# Designing a minibinder for a flagellar protein

The target is a flagellar protein from Candidatus Marinimicrobia, possibly just one domain of it.

Target sequence: MDQVRSVPRTGSPGAVTDTRPASDVTPFSEILGNKIKESDGLKFSAHAVRRLDDRGIMLSQNELSRLESGVQKMVDKGAQSSLLLMDDNAYIVSVKNRTVITAMDMQAARENVFTNIDSVAFL

Starting binder: SHYDFEIEPHFDKKKKRLTVKIRNEDGETMTGSSLVKSEGDEYSEESIEDMLFVMFYPLGPEMTEEEIEEETQKAKKKTIEFLKKQ

Structure prediction before any mutation:
Amino acid sequence: MDQVRSVPRTGSPGAVTDTRPASDVTPFSEILGNKIKESDGLKFSAHAVRRLDDRGIMLSQNELSRLESGVQKMVDKGAQSSLLLMDDNAYIVSVKNRTVITAMDMQAARENVFTNIDSVAFL
Amino acid sequence: SHYDFEIEPHFDKKKKRLTVKIRNEDGETMTGSSLVKSEGDEYSEESIEDMLFVMFYPLGPEMTEEEIEEETQKAKKKTIEFLKKQ
Repeated sequence: MDQVRSVPRTGSPGAVTDTRPASDVTPFSEILGNKIKESDGLKFSAHAVRRLDDRGIMLSQNELSRLESGVQKMVDKGAQSSLLLMDDNAYIVSVKNRTVITAMDMQAARENVFTNIDSVAFL
Repeated sequence: SHYDFEIEPHFDKKKKRLTVKIRNEDGETMTGSSLVKSEGDEYSEESIEDMLFVMFYPLGPEMTEEEIEEETQKAKKKTIEFLKKQ
């Protein structure tokens, strides 16, 4: 069991201890804020955030990047409203506004018909 | 601000499918559909709410998300009351 103690000494150079803890899981709200600051990237409606929370869906940075890449693909194809399928969830996205409108699991998605969706991507 | 949307629900008993048309004051329309009574289950209010929210989103480009949510809840209440009469 190794212990590191810091003992101040007059007239000696001190070793700098590691001040960076292991990476912690980034809260979802902080992930969203970082994305907005970095790129005018993907946004989430308050409704979508509530659905993600209600359904216990926590998007990692990697999953957010996959969603953003999927949206960019739909932009490149000239889509305006997309259904993005990732893992076991469906995301309804306004491509025009770069905004996730809502999220649901795959079974709930199967029960609905969204006539305003003009594109689909499997991510 | 108060928005005046017309909500026209319809239910196909053979298909067990709800269809809702929403019209704004400018005459723009959006239509959505949801299965209501699949395999022994009654309608899912959350699925109807999601459908309606997705429908209102493009119809109200000047609406805040809070206003879109408010209109969604009004339309959901009307739709649920309609379904209870079916």

Nothing here is measured: all structures and effects on binding are a model's predictions.

## Candidate 1

Problem: What does Y57F, in the binder's first helix, do?

Solution: It ranks worse. Tyrosine lies against target S94 and I101, while phenylalanine keeps only I101, suggesting that the hydroxyl helps seat the ring.

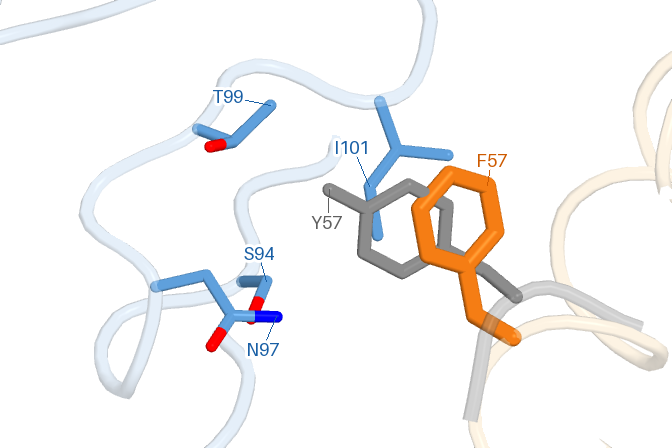
Y57F near target S94, N97, T99 and I101, with the old side chain gray, the new one orange and target residues blue. Here and below, any dashes link polar atoms that lie close in one sampled model; the discussion ignores those that don't recur across predictions.

## Candidate 2

Problem: How does R17E, in the binder's second strand, fare?

Solution: Predicted binding is weaker. Arginine grazes target E111 and V113; glutamate makes no lasting contact, perhaps because E111 repels it.

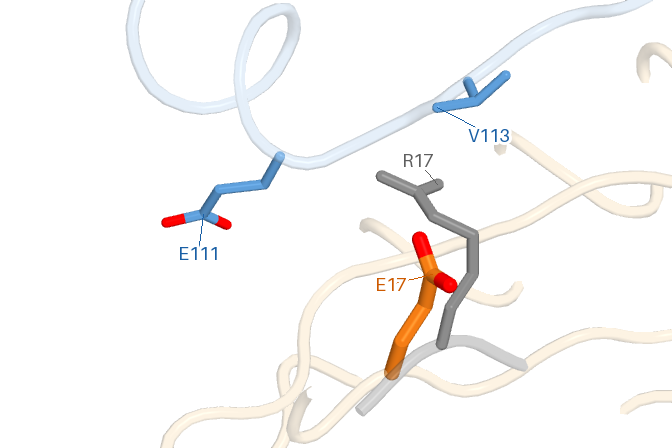
R17E beside target E111 and V113.

## Candidate 3

Problem: What follows from L35M in the third strand, P58I in the first helix and E65K in the second?

Solution: The candidate ranks lower. M35 still rests on target E111 and I58 touches the target only lightly. K65 loses glutamate's contact with target S45 and hydrogen bond to the A46 backbone, and the binder shifts. That loss may matter, but no substitution is isolated.

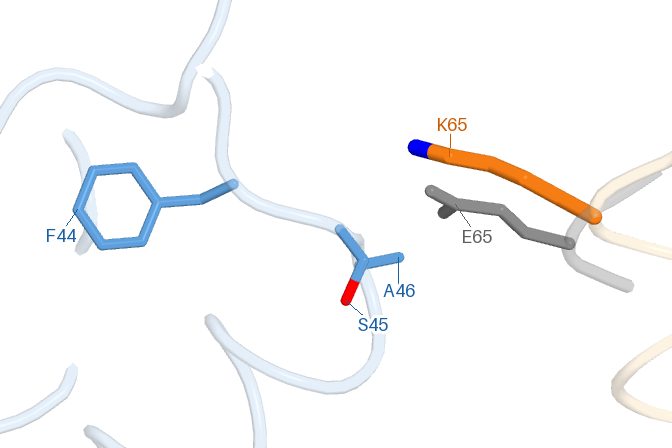
E65K near target F44, S45 and A46.

## Candidate 4

Problem: What is the effect of D50M in the first helix?

Solution: It is predicted to destabilize the complex. Aspartate hydrogen-bonds to target H47 and T102 and forms a salt bridge with R51. Methionine lies against R51, T102 and M104, but nonpolar contact apparently cannot replace those bonds.

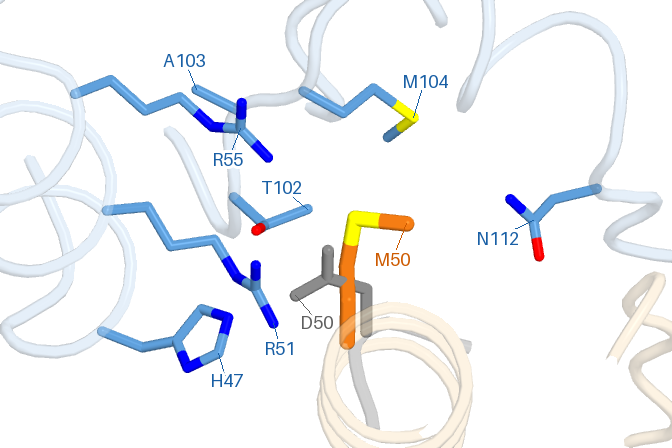
D50M among target H47, R51, T102 and M104.

## Candidate 5

Problem: How do R17K, Y57Q and E65R fare together?

Solution: The binder is far less likely to bind, by the model, which cannot place it reliably. Losing the ring against target I101 or the carboxylate near A46 could contribute.

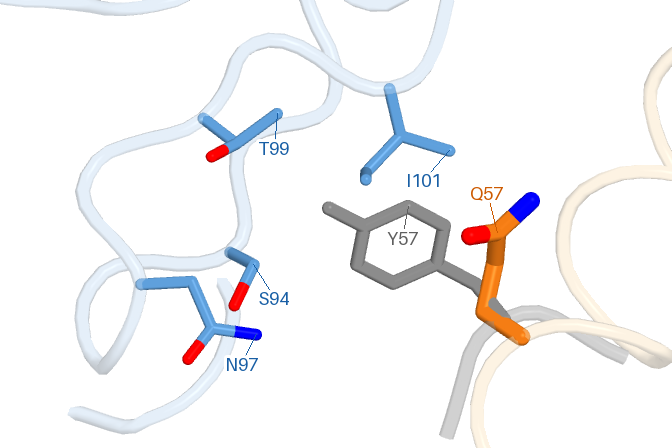
Y57Q near target S94, N97, T99 and I101.

## Candidate 6

Problem: What happens with R17I plus E49Y in the first helix?

Solution: The pair ranks worse. I17 has no stable contact. Y49 still meets target H47 but, being neutral, loses glutamate's salt bridges to R50 and R51. Binder D50 also loses its bond to target T102. Either substitution could be responsible.

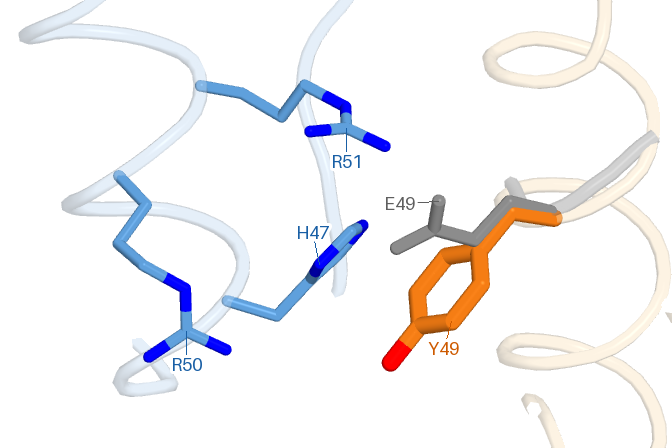
E49Y beside target H47, R50 and R51.

## Candidate 7

Problem: What comes of L35Y, D50N and F53H?

Solution: Predicted binding is much weaker, and no dependable binding position emerges. Asparagine removes the charge facing target R51, while histidine makes the first-helix ring against H47 and I101 more polar. Both are plausible costs, inseparable from L35Y.

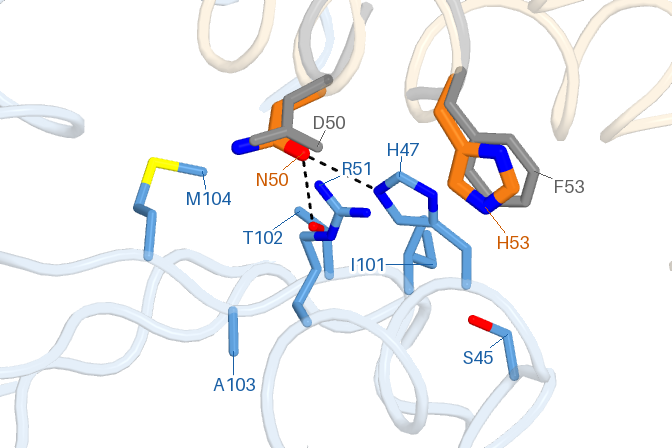
D50N and F53H near target H47, R51, I101 and T102.

## Candidate 8

Problem: How do P9L and G32E, in the first and third strands, compare with the working design?

Solution: They rank far better and are carried forward. Position 9 stays clear of the target. G32 only brushes target V113 and T115, whereas E32 makes a backbone hydrogen bond to T115. Binder S34 now pairs with the target V113 backbone, while the M30 and T31 contacts with target N116 and T115 fade. Replacing flexible glycine may steady this strand pairing, though removing proline could also help the fold.

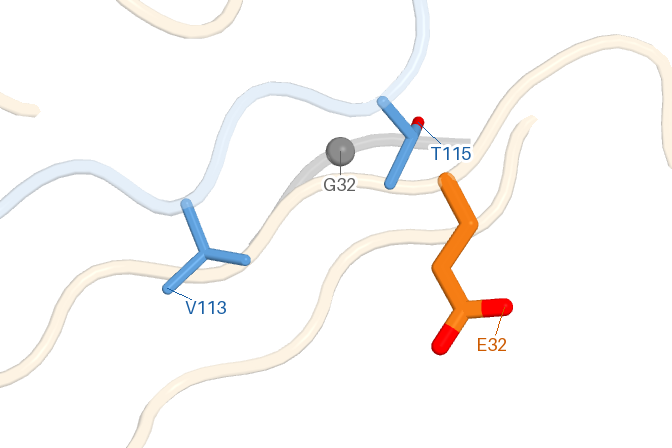
G32E beside target V113 and T115.

## Candidate 9

Problem: What do V36S, in the third strand, E49F and E65V do?

Solution: The candidate ranks far lower, with an uncertain placement. Previously, V36 paired with the target E111 backbone, E49 with the charge of R51, and E65 with the A46 backbone. Serine favors strands less than valine, and both acids are gone, so several causes are possible.

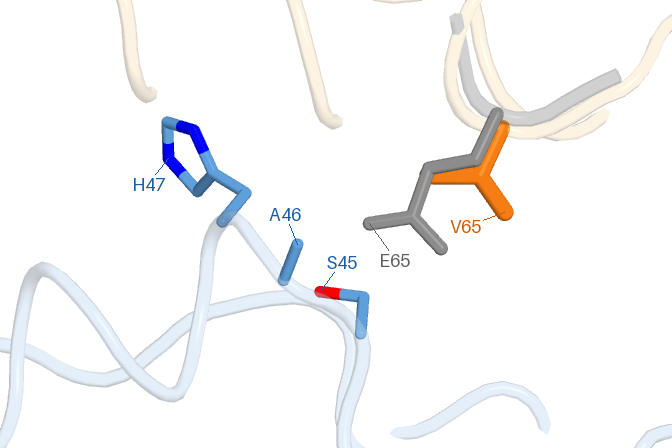
E65V near target S45, A46 and H47, with the variant laid onto the earlier design's pose.

## Candidate 10

Problem: What does P58L do alone?

Solution: It is predicted to stabilize the complex and joins the working design. Proline scarcely reaches target N116; leucine nestles against S81, I101 and N116. This packing seems to outweigh losing binder E46's salt bridge to target R51 and V54's backbone bond to target N116. Isoleucine touched only lightly in candidate 3, but had other substitutions alongside it.

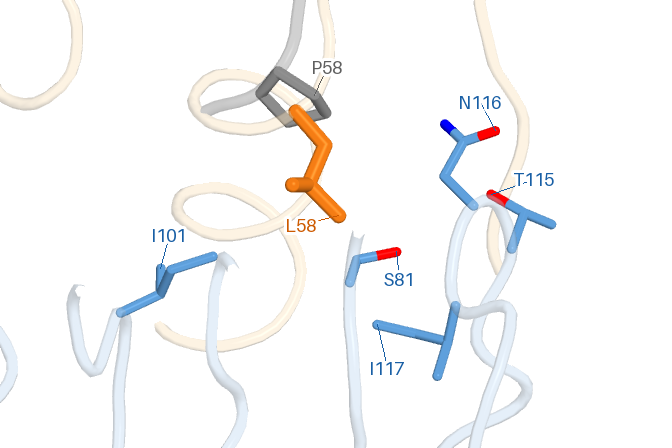
P58L near target S81, I101 and N116.

## Candidate 11

Problem: How do H10K and T31M, in the first and third strands, fare with A75G in the second helix?

Solution: The ranking is about the same, so they are not kept. M31 presses on target N116, which threonine only skimmed, while positions 10 and 75 remain off the interface.

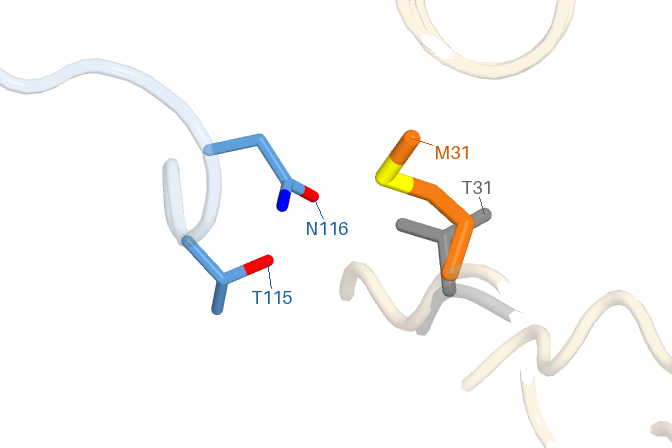
T31M beside target T115 and N116.

## Candidate 12

Problem: What results from D50S with F53Q?

Solution: Predicted binding is far weaker. S50 keeps the hydrogen bond to target T102 but loses H47 and R51. Q53 retains target H47 but loses I101. Binder E46 gains salt bridges to target R51 and R55, apparently too little to offset the combined losses.

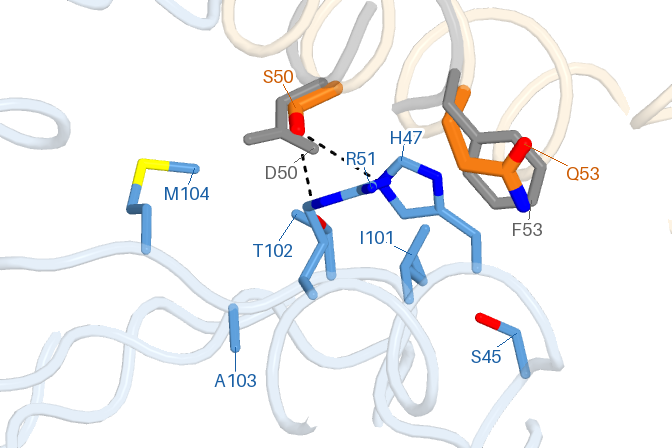
D50S and F53Q near target H47, R51, I101 and T102.

## Candidate 13

Problem: What about F11E, K16R and S33Q, in the first, second and third strands respectively?

Solution: The binder is more likely to bind, by the model, and all three enter the working design. Positions 11 and 16 make no steady contact. Serine bonded to the target V113 backbone; the longer glutamine hydrogen-bonds to N112 and N116 and rests on F114. That reach is a plausible explanation, though S33Q is never tested alone.

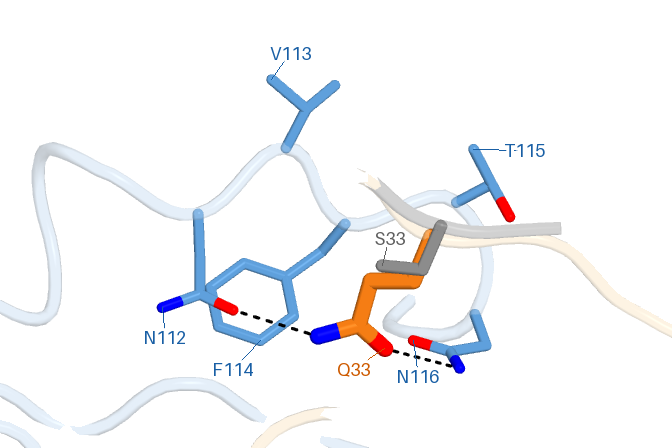
S33Q among target N112, F114 and N116.

## Candidate 14

Problem: How does L35T fare alone?

Solution: It ranks lower. Leucine's packing on target N112 gives way to a hydrogen bond with the E111 backbone, and binder Q33 loses its bond to target N116. The larger nonpolar side chain may support this strand better.

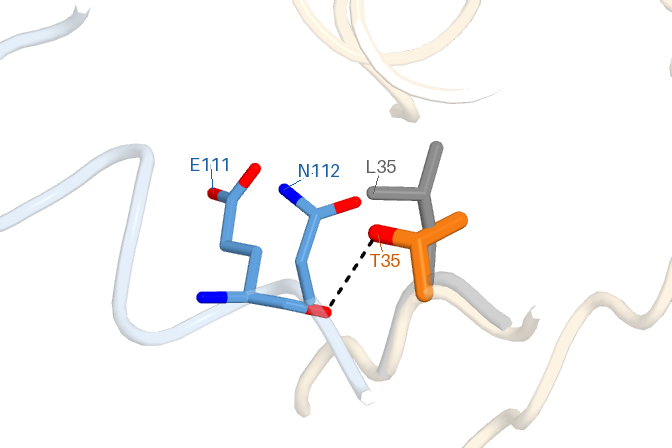
L35T beside target E111 and N112.

## Candidate 15

Problem: What does G60A, in a binder loop, do?

Solution: Predicted binding is essentially unchanged, and the working design stands. Neither residue engages the target, and a new salt bridge from binder D50 to target R55 brings no evident gain.

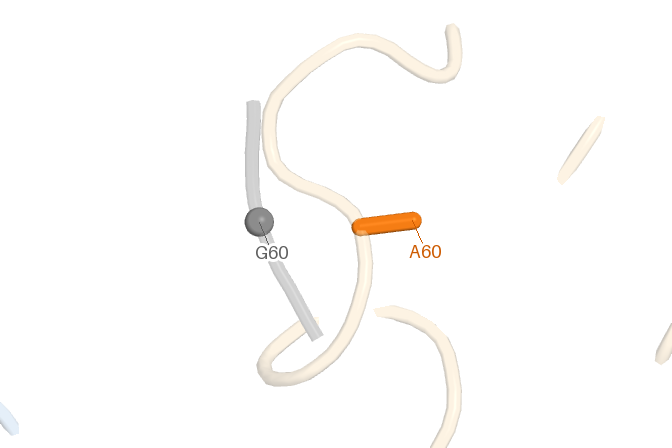
G60A, with no target residue close enough to draw.

## Candidate 16

Problem: What follows from F53L, L58Y and E65K?

Solution: The candidate ranks far worse. L53 keeps target H47 but loses S45 and I101. Y58 gains a backbone hydrogen bond with target K96 but leaves S81 and I101. K65 loses target S45 and A46. Reduced coverage of I101 may hurt, but the effects cannot be separated.

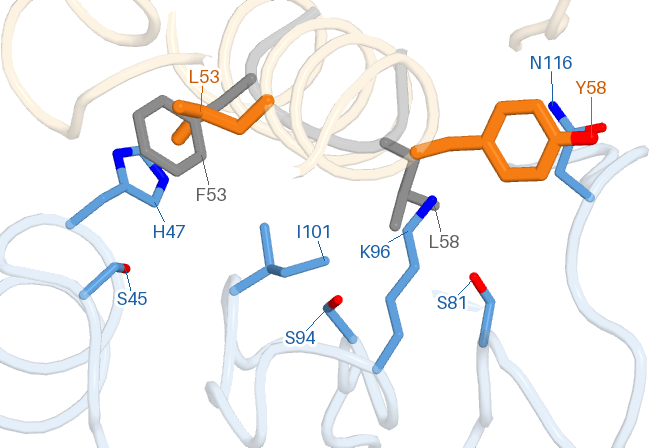
L58Y and F53L near target H47, S81, K96 and I101.

## What the predictions favor

The best design is candidate 13, carrying P9L, F11E, K16R, G32E, S33Q and P58L. It ranks far above the start, with a confidently predicted interface.

Final binder: SHYDFEIELHEDKKKRRLTVKIRNEDGETMTEQSLVKSEGDEYSEESIEDMLFVMFYLLGPEMTEEEIEEETQKAKKKTIEFLKKQ

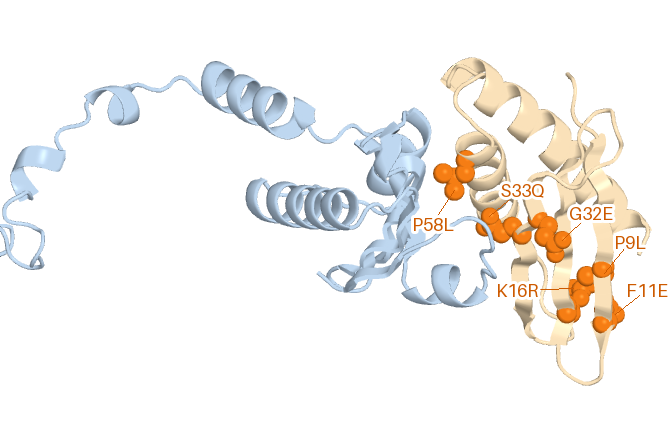
The final complex, with the target pale blue, the binder pale orange and side chains differing from the start as orange spheres.

The predictions favor a binder strand running along target E111 to N116, with backbone bonds from E32, S34 and V36, a long polar side chain at 33 and leucine at 35. Around target I101, they favor bulky, largely nonpolar residues: F53, L58 and Y57 with its hydroxyl.

The target's H47, R50 and R51 patch suits acids, above all binder D50, alongside E49 and E69. Binder E65 supplies an acceptor for the target A46 backbone, although it is only ever changed in combination.

The changes to avoid, by these predictions, are removing or reversing those charges, uncovering target I101, replacing binder L35 with threonine, and putting an acid at binder position 17 near target E111.